Interviewer: The target is a helix-hairpin-helix domain-containing protein from a Thermoplasmata archaeon: MYTELREGGRTFGRQTGSYPILVGLPYPFDIGKRIDVAVTIRGPRSVGGVVHPTDANTATLSMLGAIPGIGKKRAMAIVRRRPFRSADELWQLFDEPIALGSAKRHLSIGNVTRQ

The starting nanobody, numbered sequentially along its chain, is: QVQLQESGGGLVQAGGSLTLSCAVSGLTSSIYAMGWFRQAPGKEREFVAAIIVKIGITYYTDSVKGRFTISRDNAKNTVFLQMNSLKPEDTAVYYCAALGIDGDYNYGKARYYKYWGQGTQVTVSS

Predicted structure:
């Protein structure tokens, strides 16, 4: 997506491409950026998502908490334990298979940030 | 492993208000979003409103925007639909439904909702 507008603690923009749909992030983010988004909710004319990947060592509490299956409690645990030196350290915080699966889909430890 | 039970339906005059409740039990940590759908006689089940449970973002079908409000009580695992300025065309059976974390995240399509309540009748008289 390209980020265009902050409103009400959210960030909005358009998907880049042939058919630009409305894209929303459920938290504040920098405007005027081209970013990758993992879709977390779809509607008829819009999608909601989170920045992809979300860096576990640097993301805000709001960014971590917006990931499906993580929520505020796990986001606070991540912030308390970082910096993580390996993915294995991060995965040890997740005791539920569904939450761990979502964490593996969305989180990184800062090794690849050029996309 | 999730059970949903609606309550609060009934008969109300046009222009009136009604609050529907959906009690959620079982494995509630597996739920990503909650939705309300409705079905009038002879019609297909249609989307009314949805809420992403952890972050509180809401969605509405156009015909209810400004009149209906979806909300939830985190402490009680209960989702509400406040219905104001009711019209006869709002008459339907209202269903509570849940999207799972590991499913498809399309809030507007009934087929993506994994768990369903039994429904509660809302009748709006003129």
């Amino acid at each position: 997506m390209y980020t265009e507008l902050r409103e009400g603690g959210r960030t909005f923009g358009r998907q880049t491409g042939s058919y630009p749909i409305l894209v929303g992030l459920p938290y504040p983010f920098d405007i005027g950026k081209r970013i990758d988004v993992a879709v977390t909710i779809r509607g008829p004319r819009s999608v909601g998502g989170v920045v992809h990947p979300t860096d576990a060592n640097t993301a805000t509490l709001s960014m971590l908490g917006a990931i499906p299956g993580i929520g505020k409690k796990r986001a606070m645990a991540i912030v308390r334990r970082r910096p993580f030196r390996s993915a294995d350290e991060l995965w040890q915080l997740f005791d539920e298979p569904i939450a761990l699966g979502s964490a593996k889909r969305h989180l990184s430890i800062g090794n690849v940030t050029r996309q | 492993q999730v059970q949903l039970q609606e309550s609060g339906g009934g008969l109300v005059q046009a222009g009136g208000s009604l609050t529907l409740s959906c009690a959620v039990s079982g494995l509630t940590s597996s739920i990503y979003a909650m939705g309300w759908f409705r079905q009038a006689p002879g019609k297909e089940r249609e989307f009314v409103a949805a809420i992403i449970v952890k972050i509180g973002i809401t969605y509405y079908t156009d015909s209810v925007k400004g009149r209906f409000t979806i909300s939830r009580d985190n402490a009680k695992n209960t989702v509400f639909l406040q219905m104001n300025s009711l019209k006869p065309e709002d008459t339907a059976v209202y269903y509570c439904a849940a999207l799972g974390i590991d499913g498809d995240y399309n809030y507007g399509k009934a087929r993506y909702y994994k768990y369903w309540g039994q429904g509660t009748q809302v009748t709006v008289s003129s």

How does it sit?

Designer: It centres on the target's T40 to P44 stretch and P68. Binder Y32 in CDR1 and Y105 in CDR3 lie against target T40, I41 and P68, while binder Y105 and Y107 form backbone hydrogen bonds with target R42. CDR2 covers target I41, R10, P26 and A66. Every structure and effect here is a computed prediction, unconfirmed by experiment. The starting design is our first reference.

Interviewer: What does D104Y in CDR3 do?

Designer: Predicted binding is about unchanged, so the reference stays. The aspartate's salt bridge with target R42 gives way to a hydrogen bond and packing from tyrosine, which suggests that a negative charge is not essential here.

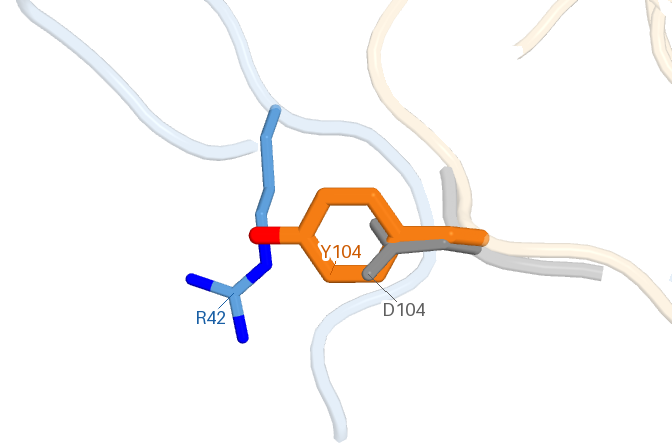
D104Y beside target R42, with the old side chain gray, the new one orange and target residues blue. Each close-up shows one of several predicted models, with close polar atoms joined by dashes; the text follows the consensus of the predictions, so the two can differ.

Interviewer: And D104T together with Y107T?

Designer: That variant is predicted to bind far worse. It removes both the salt bridge to target R42 and the ring lying along target I41 to P44. No reliable pose emerges, and the two mutations' effects cannot be separated.

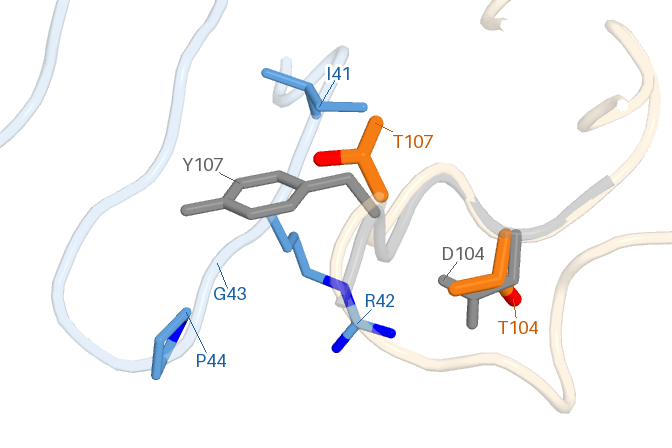
Y107T and D104T laid onto the reference pose, with target I41, R42, G43 and P44.

Interviewer: What about Y105Q?

Designer: It is expected to hurt greatly, and the placement becomes uncertain. Glutamine could still offer its backbone to target R42, but it probably cannot replace the broad ring against target T40, I41 and P68.

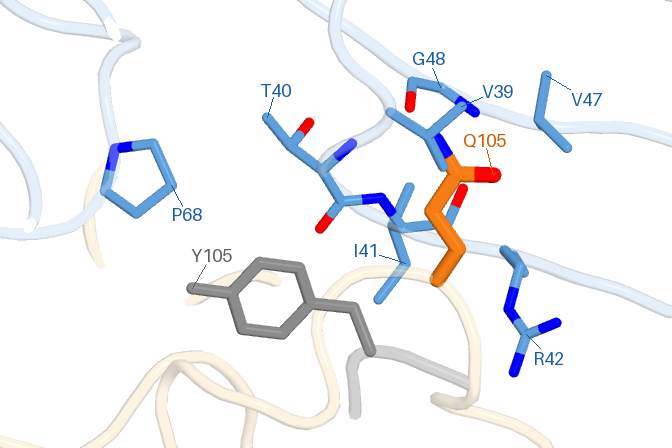
Y105Q laid onto the reference pose, with target residues including T40, I41, R42 and P68.

Interviewer: Suppose Y32L is combined with N106Y.

Designer: The pair is predicted to bind much worse, with no dependable pose. Leucine cannot make the tyrosine's hydrogen bond to the target T40 backbone, and a bulky ring replaces an asparagine that only grazed target R42. Either could be responsible.

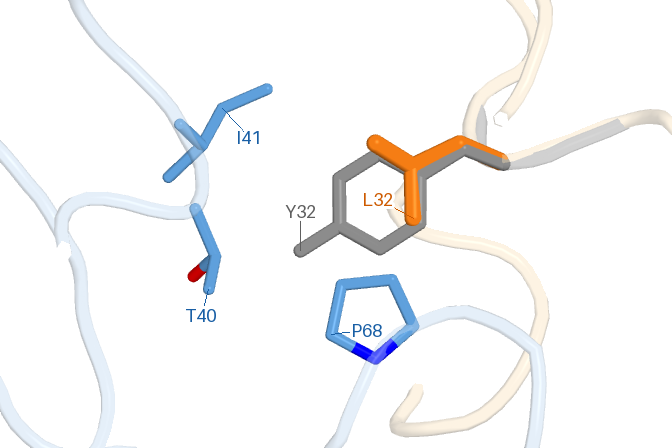
Y32L laid onto the reference pose, with target T40, I41 and P68.

Interviewer: How do I55A and G108F fare?

Designer: They are expected to hurt badly, leaving the pose unresolved. Alanine shortens a CDR2 side chain that rested on target P26 and A66, while phenylalanine adds bulk where glycine brushed target R42. Lost packing or a disturbed CDR3 could each explain it.

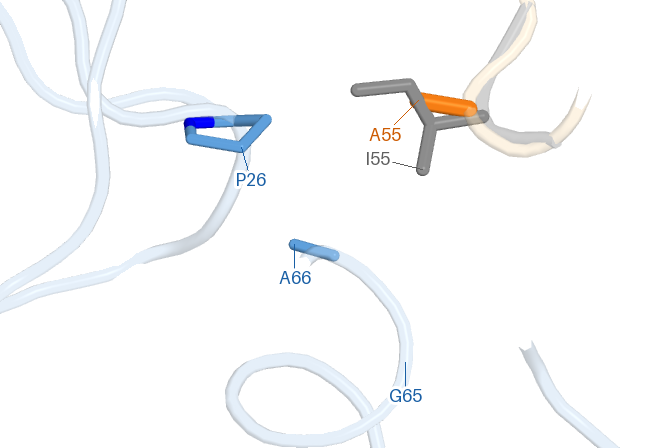
I55A laid onto the reference pose, with target P26, G65 and A66.

Interviewer: And Y32A alone?

Designer: It is predicted to bind far worse, again without a trustworthy pose. Alanine gives up both the hydrogen bond to target T40 and the ring against T40, I41 and P68. This single mutation shows that the prediction depends on that side chain.

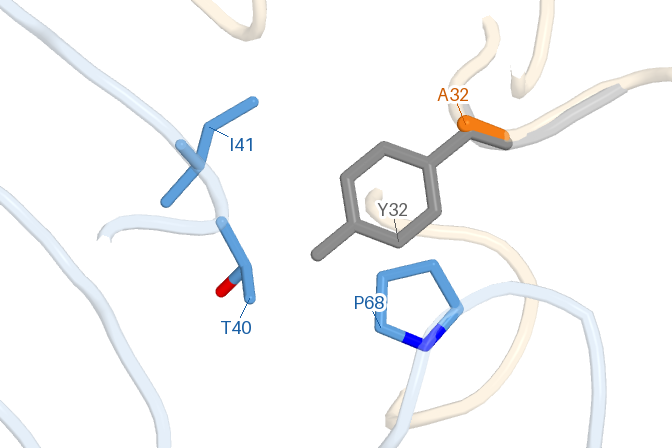
Y32A laid onto the reference pose, with target T40, I41 and P68.

Interviewer: What happens with I101Y plus D104E?

Designer: That combination is expected to hurt severely, and no clear pose results. Tyrosine may be too large where isoleucine met target P68, G69 and I98. Glutamate keeps the charge facing target R42 but lengthens its reach, so it could also contribute.

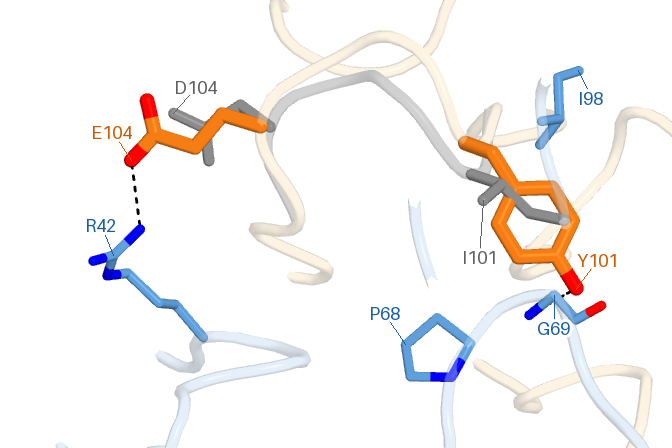
I101Y and D104E, with target R42, P68, G69 and I98.

Interviewer: What does D102G do in CDR3?

Designer: It is expected to help, and becomes the reference. The aspartate had no consistent contact, and glycine only skims target R105, so the contacts explain little. Glycine may let the loop settle more comfortably.

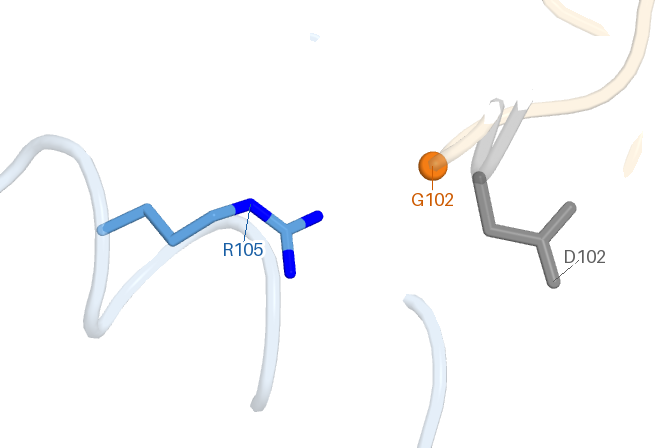
D102G, with target R105.

Interviewer: On that reference, what about G108Y?

Designer: The variant is predicted to bind much worse. Glycine had no lasting target contact, and tyrosine leaves the pose undetermined. Perhaps the loop, with its current sequence, cannot accommodate the ring.

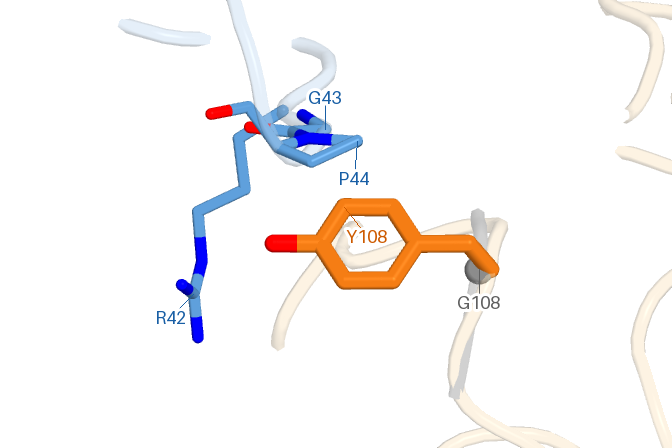
G108Y laid onto the reference pose, with target R42, G43 and P44.

Interviewer: And I101L together with G108Y?

Designer: This pair is predicted to bind better, and both mutations enter the reference. Leucine keeps the isoleucine's contacts with target P68 and I98 and also reaches G69. Binder Y108 now rests on target P44, while binder N106 leaves target R42.

Since G108Y alone is expected to hurt, leucine makes the difference in this background, possibly by shifting the loop. We cannot tell what I101L would do by itself.

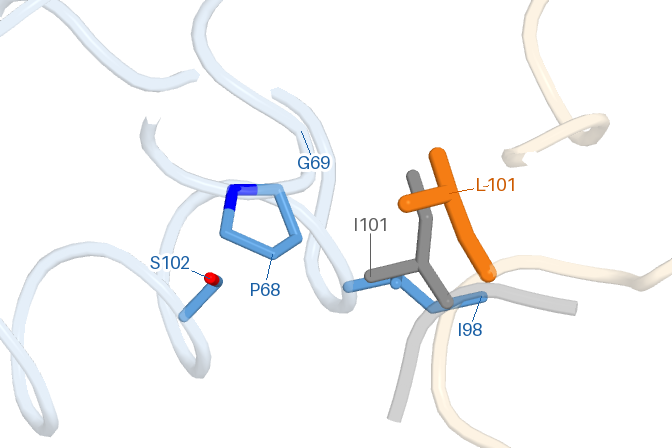
I101L, with target P68, G69, I98 and S102.

Interviewer: How about Y107G?

Designer: It is expected to help, and is carried forward. The ring's packing along target I41 to P44 disappears, but the backbone hydrogen bond to R42 survives. Binder Y59 gains target G43 and P44, and framework F47 reaches P44, though binder I55 loses target A66. Removing the ring seems to let its neighbours close in.

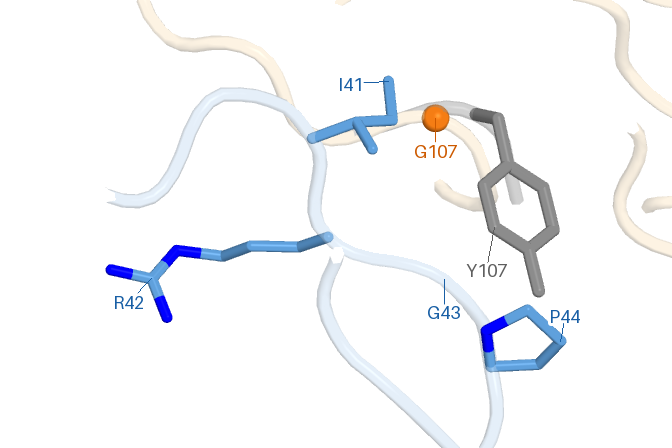
Y107G, with target I41, R42, G43 and P44.

Interviewer: What does I57Y in CDR2 do?

Designer: It is predicted to bind worse, so isoleucine stays. Tyrosine keeps the contact with target R10 but loses P26, suggesting that the compact, branched side chain fits against both more easily.

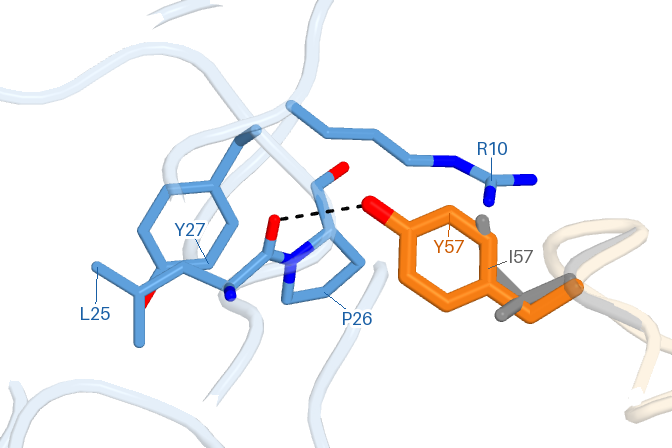
I57Y, with target R10, L25, P26 and Y27.

Interviewer: And Y32R?

Designer: That is expected to hurt greatly, with no convincing pose. Arginine can donate hydrogen bonds, but a flexible, charged chain is probably a poor substitute for the ring against target T40, I41 and P68.

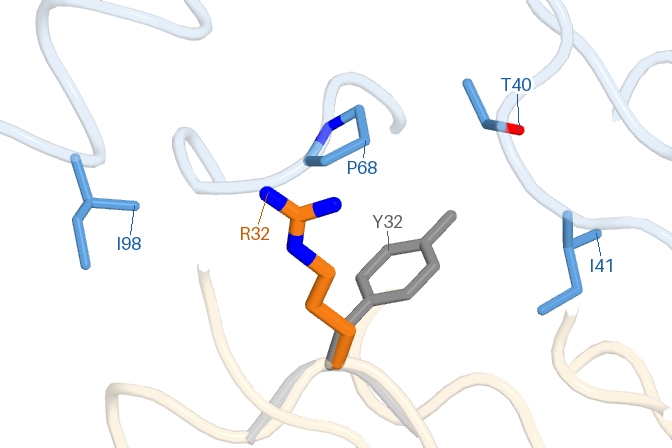
Y32R laid onto the reference pose, with target T40, I41, P68 and I98.

Interviewer: What about Y32F with G102L?

Designer: The variant is predicted to bind far worse and has no settled placement. Phenylalanine keeps the ring but lacks the hydroxyl for bonding to target T40. Leucine replaces a flexible glycine lightly touching target I98, so we cannot blame the missing hydroxyl alone.

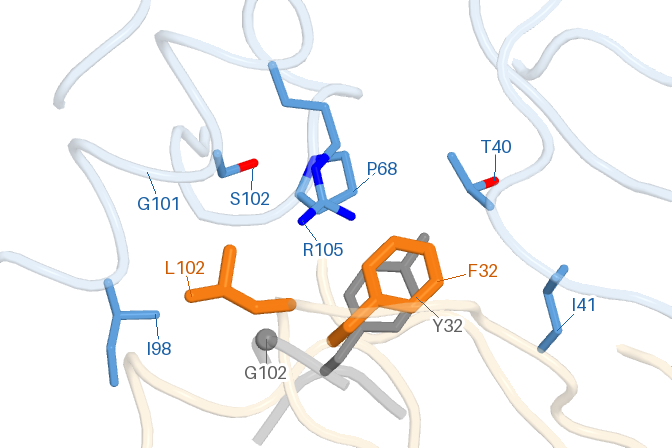
Y32F and G102L, with target residues including T40, I41, P68 and I98.

Interviewer: And I55T with Y105T?

Designer: Together they are expected to hurt greatly. Binder T55 only grazes target P26 and A66, where isoleucine sat against P26. Binder T105 keeps target T40 and the R42 backbone bond but loses I41 and P68.

Elsewhere, binder Y59 slips off target G43 and P44, binder Y32 trades its bond to the T40 backbone for another with that target residue, and binder L101 gains target I98. Thinner hydrophobic packing is a plausible cause, though neither mutation is isolated.

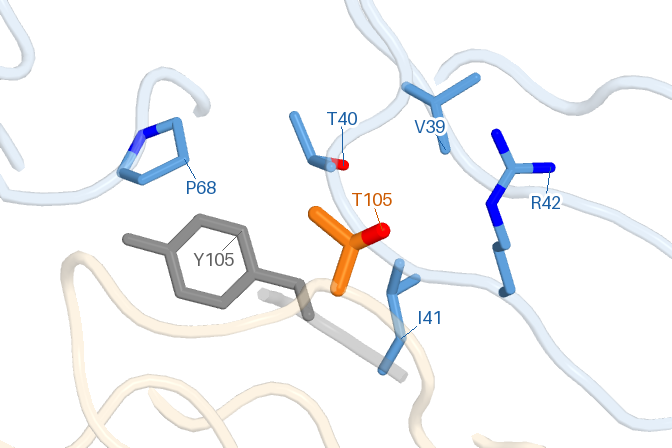
Y105T, with target V39, T40, I41, R42 and P68.

Interviewer: Which design comes out best?

Designer: The one carrying I101L, D102G, Y107G and G108Y, which has a confident modelled interface and is predicted to bind far better than the start: QVQLQESGGGLVQAGGSLTLSCAVSGLTSSIYAMGWFRQAPGKEREFVAAIIVKIGITYYTDSVKGRFTISRDNAKNTVFLQMNSLKPEDTAVYYCAALGLGGDYNGYKARYYKYWGQGTQVTVSS

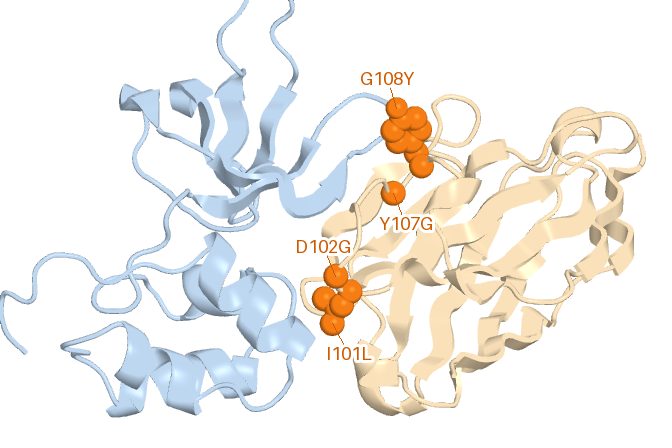
The final complex, target pale blue and binder pale orange, with side chains that differ from the start as orange spheres.

Interviewer: So what does this target want from a binder?

Designer: The predictions favor tyrosines at binder positions 32 and 105 against target T40, I41 and P68, with backbone hydrogen bonds from positions 105 and 107 to target R42. They favor glycine at 102 and 107, and leucine at 101, on target P68 and G69, paired with tyrosine at 108.

Binder F47, Y59 and Y108 gather around target P44, while isoleucines at 52, 55 and 57 cover target I41, P26 and R10. Framework D62 forms a salt bridge with target R45, although binder K65 puts a like charge nearby. Binder position 104 accepts aspartate or tyrosine in the starting background.

The predictions argue against replacing Y32 or Y105, putting tyrosine at 57, or adding a ring at 108 without the accompanying leucine at 101.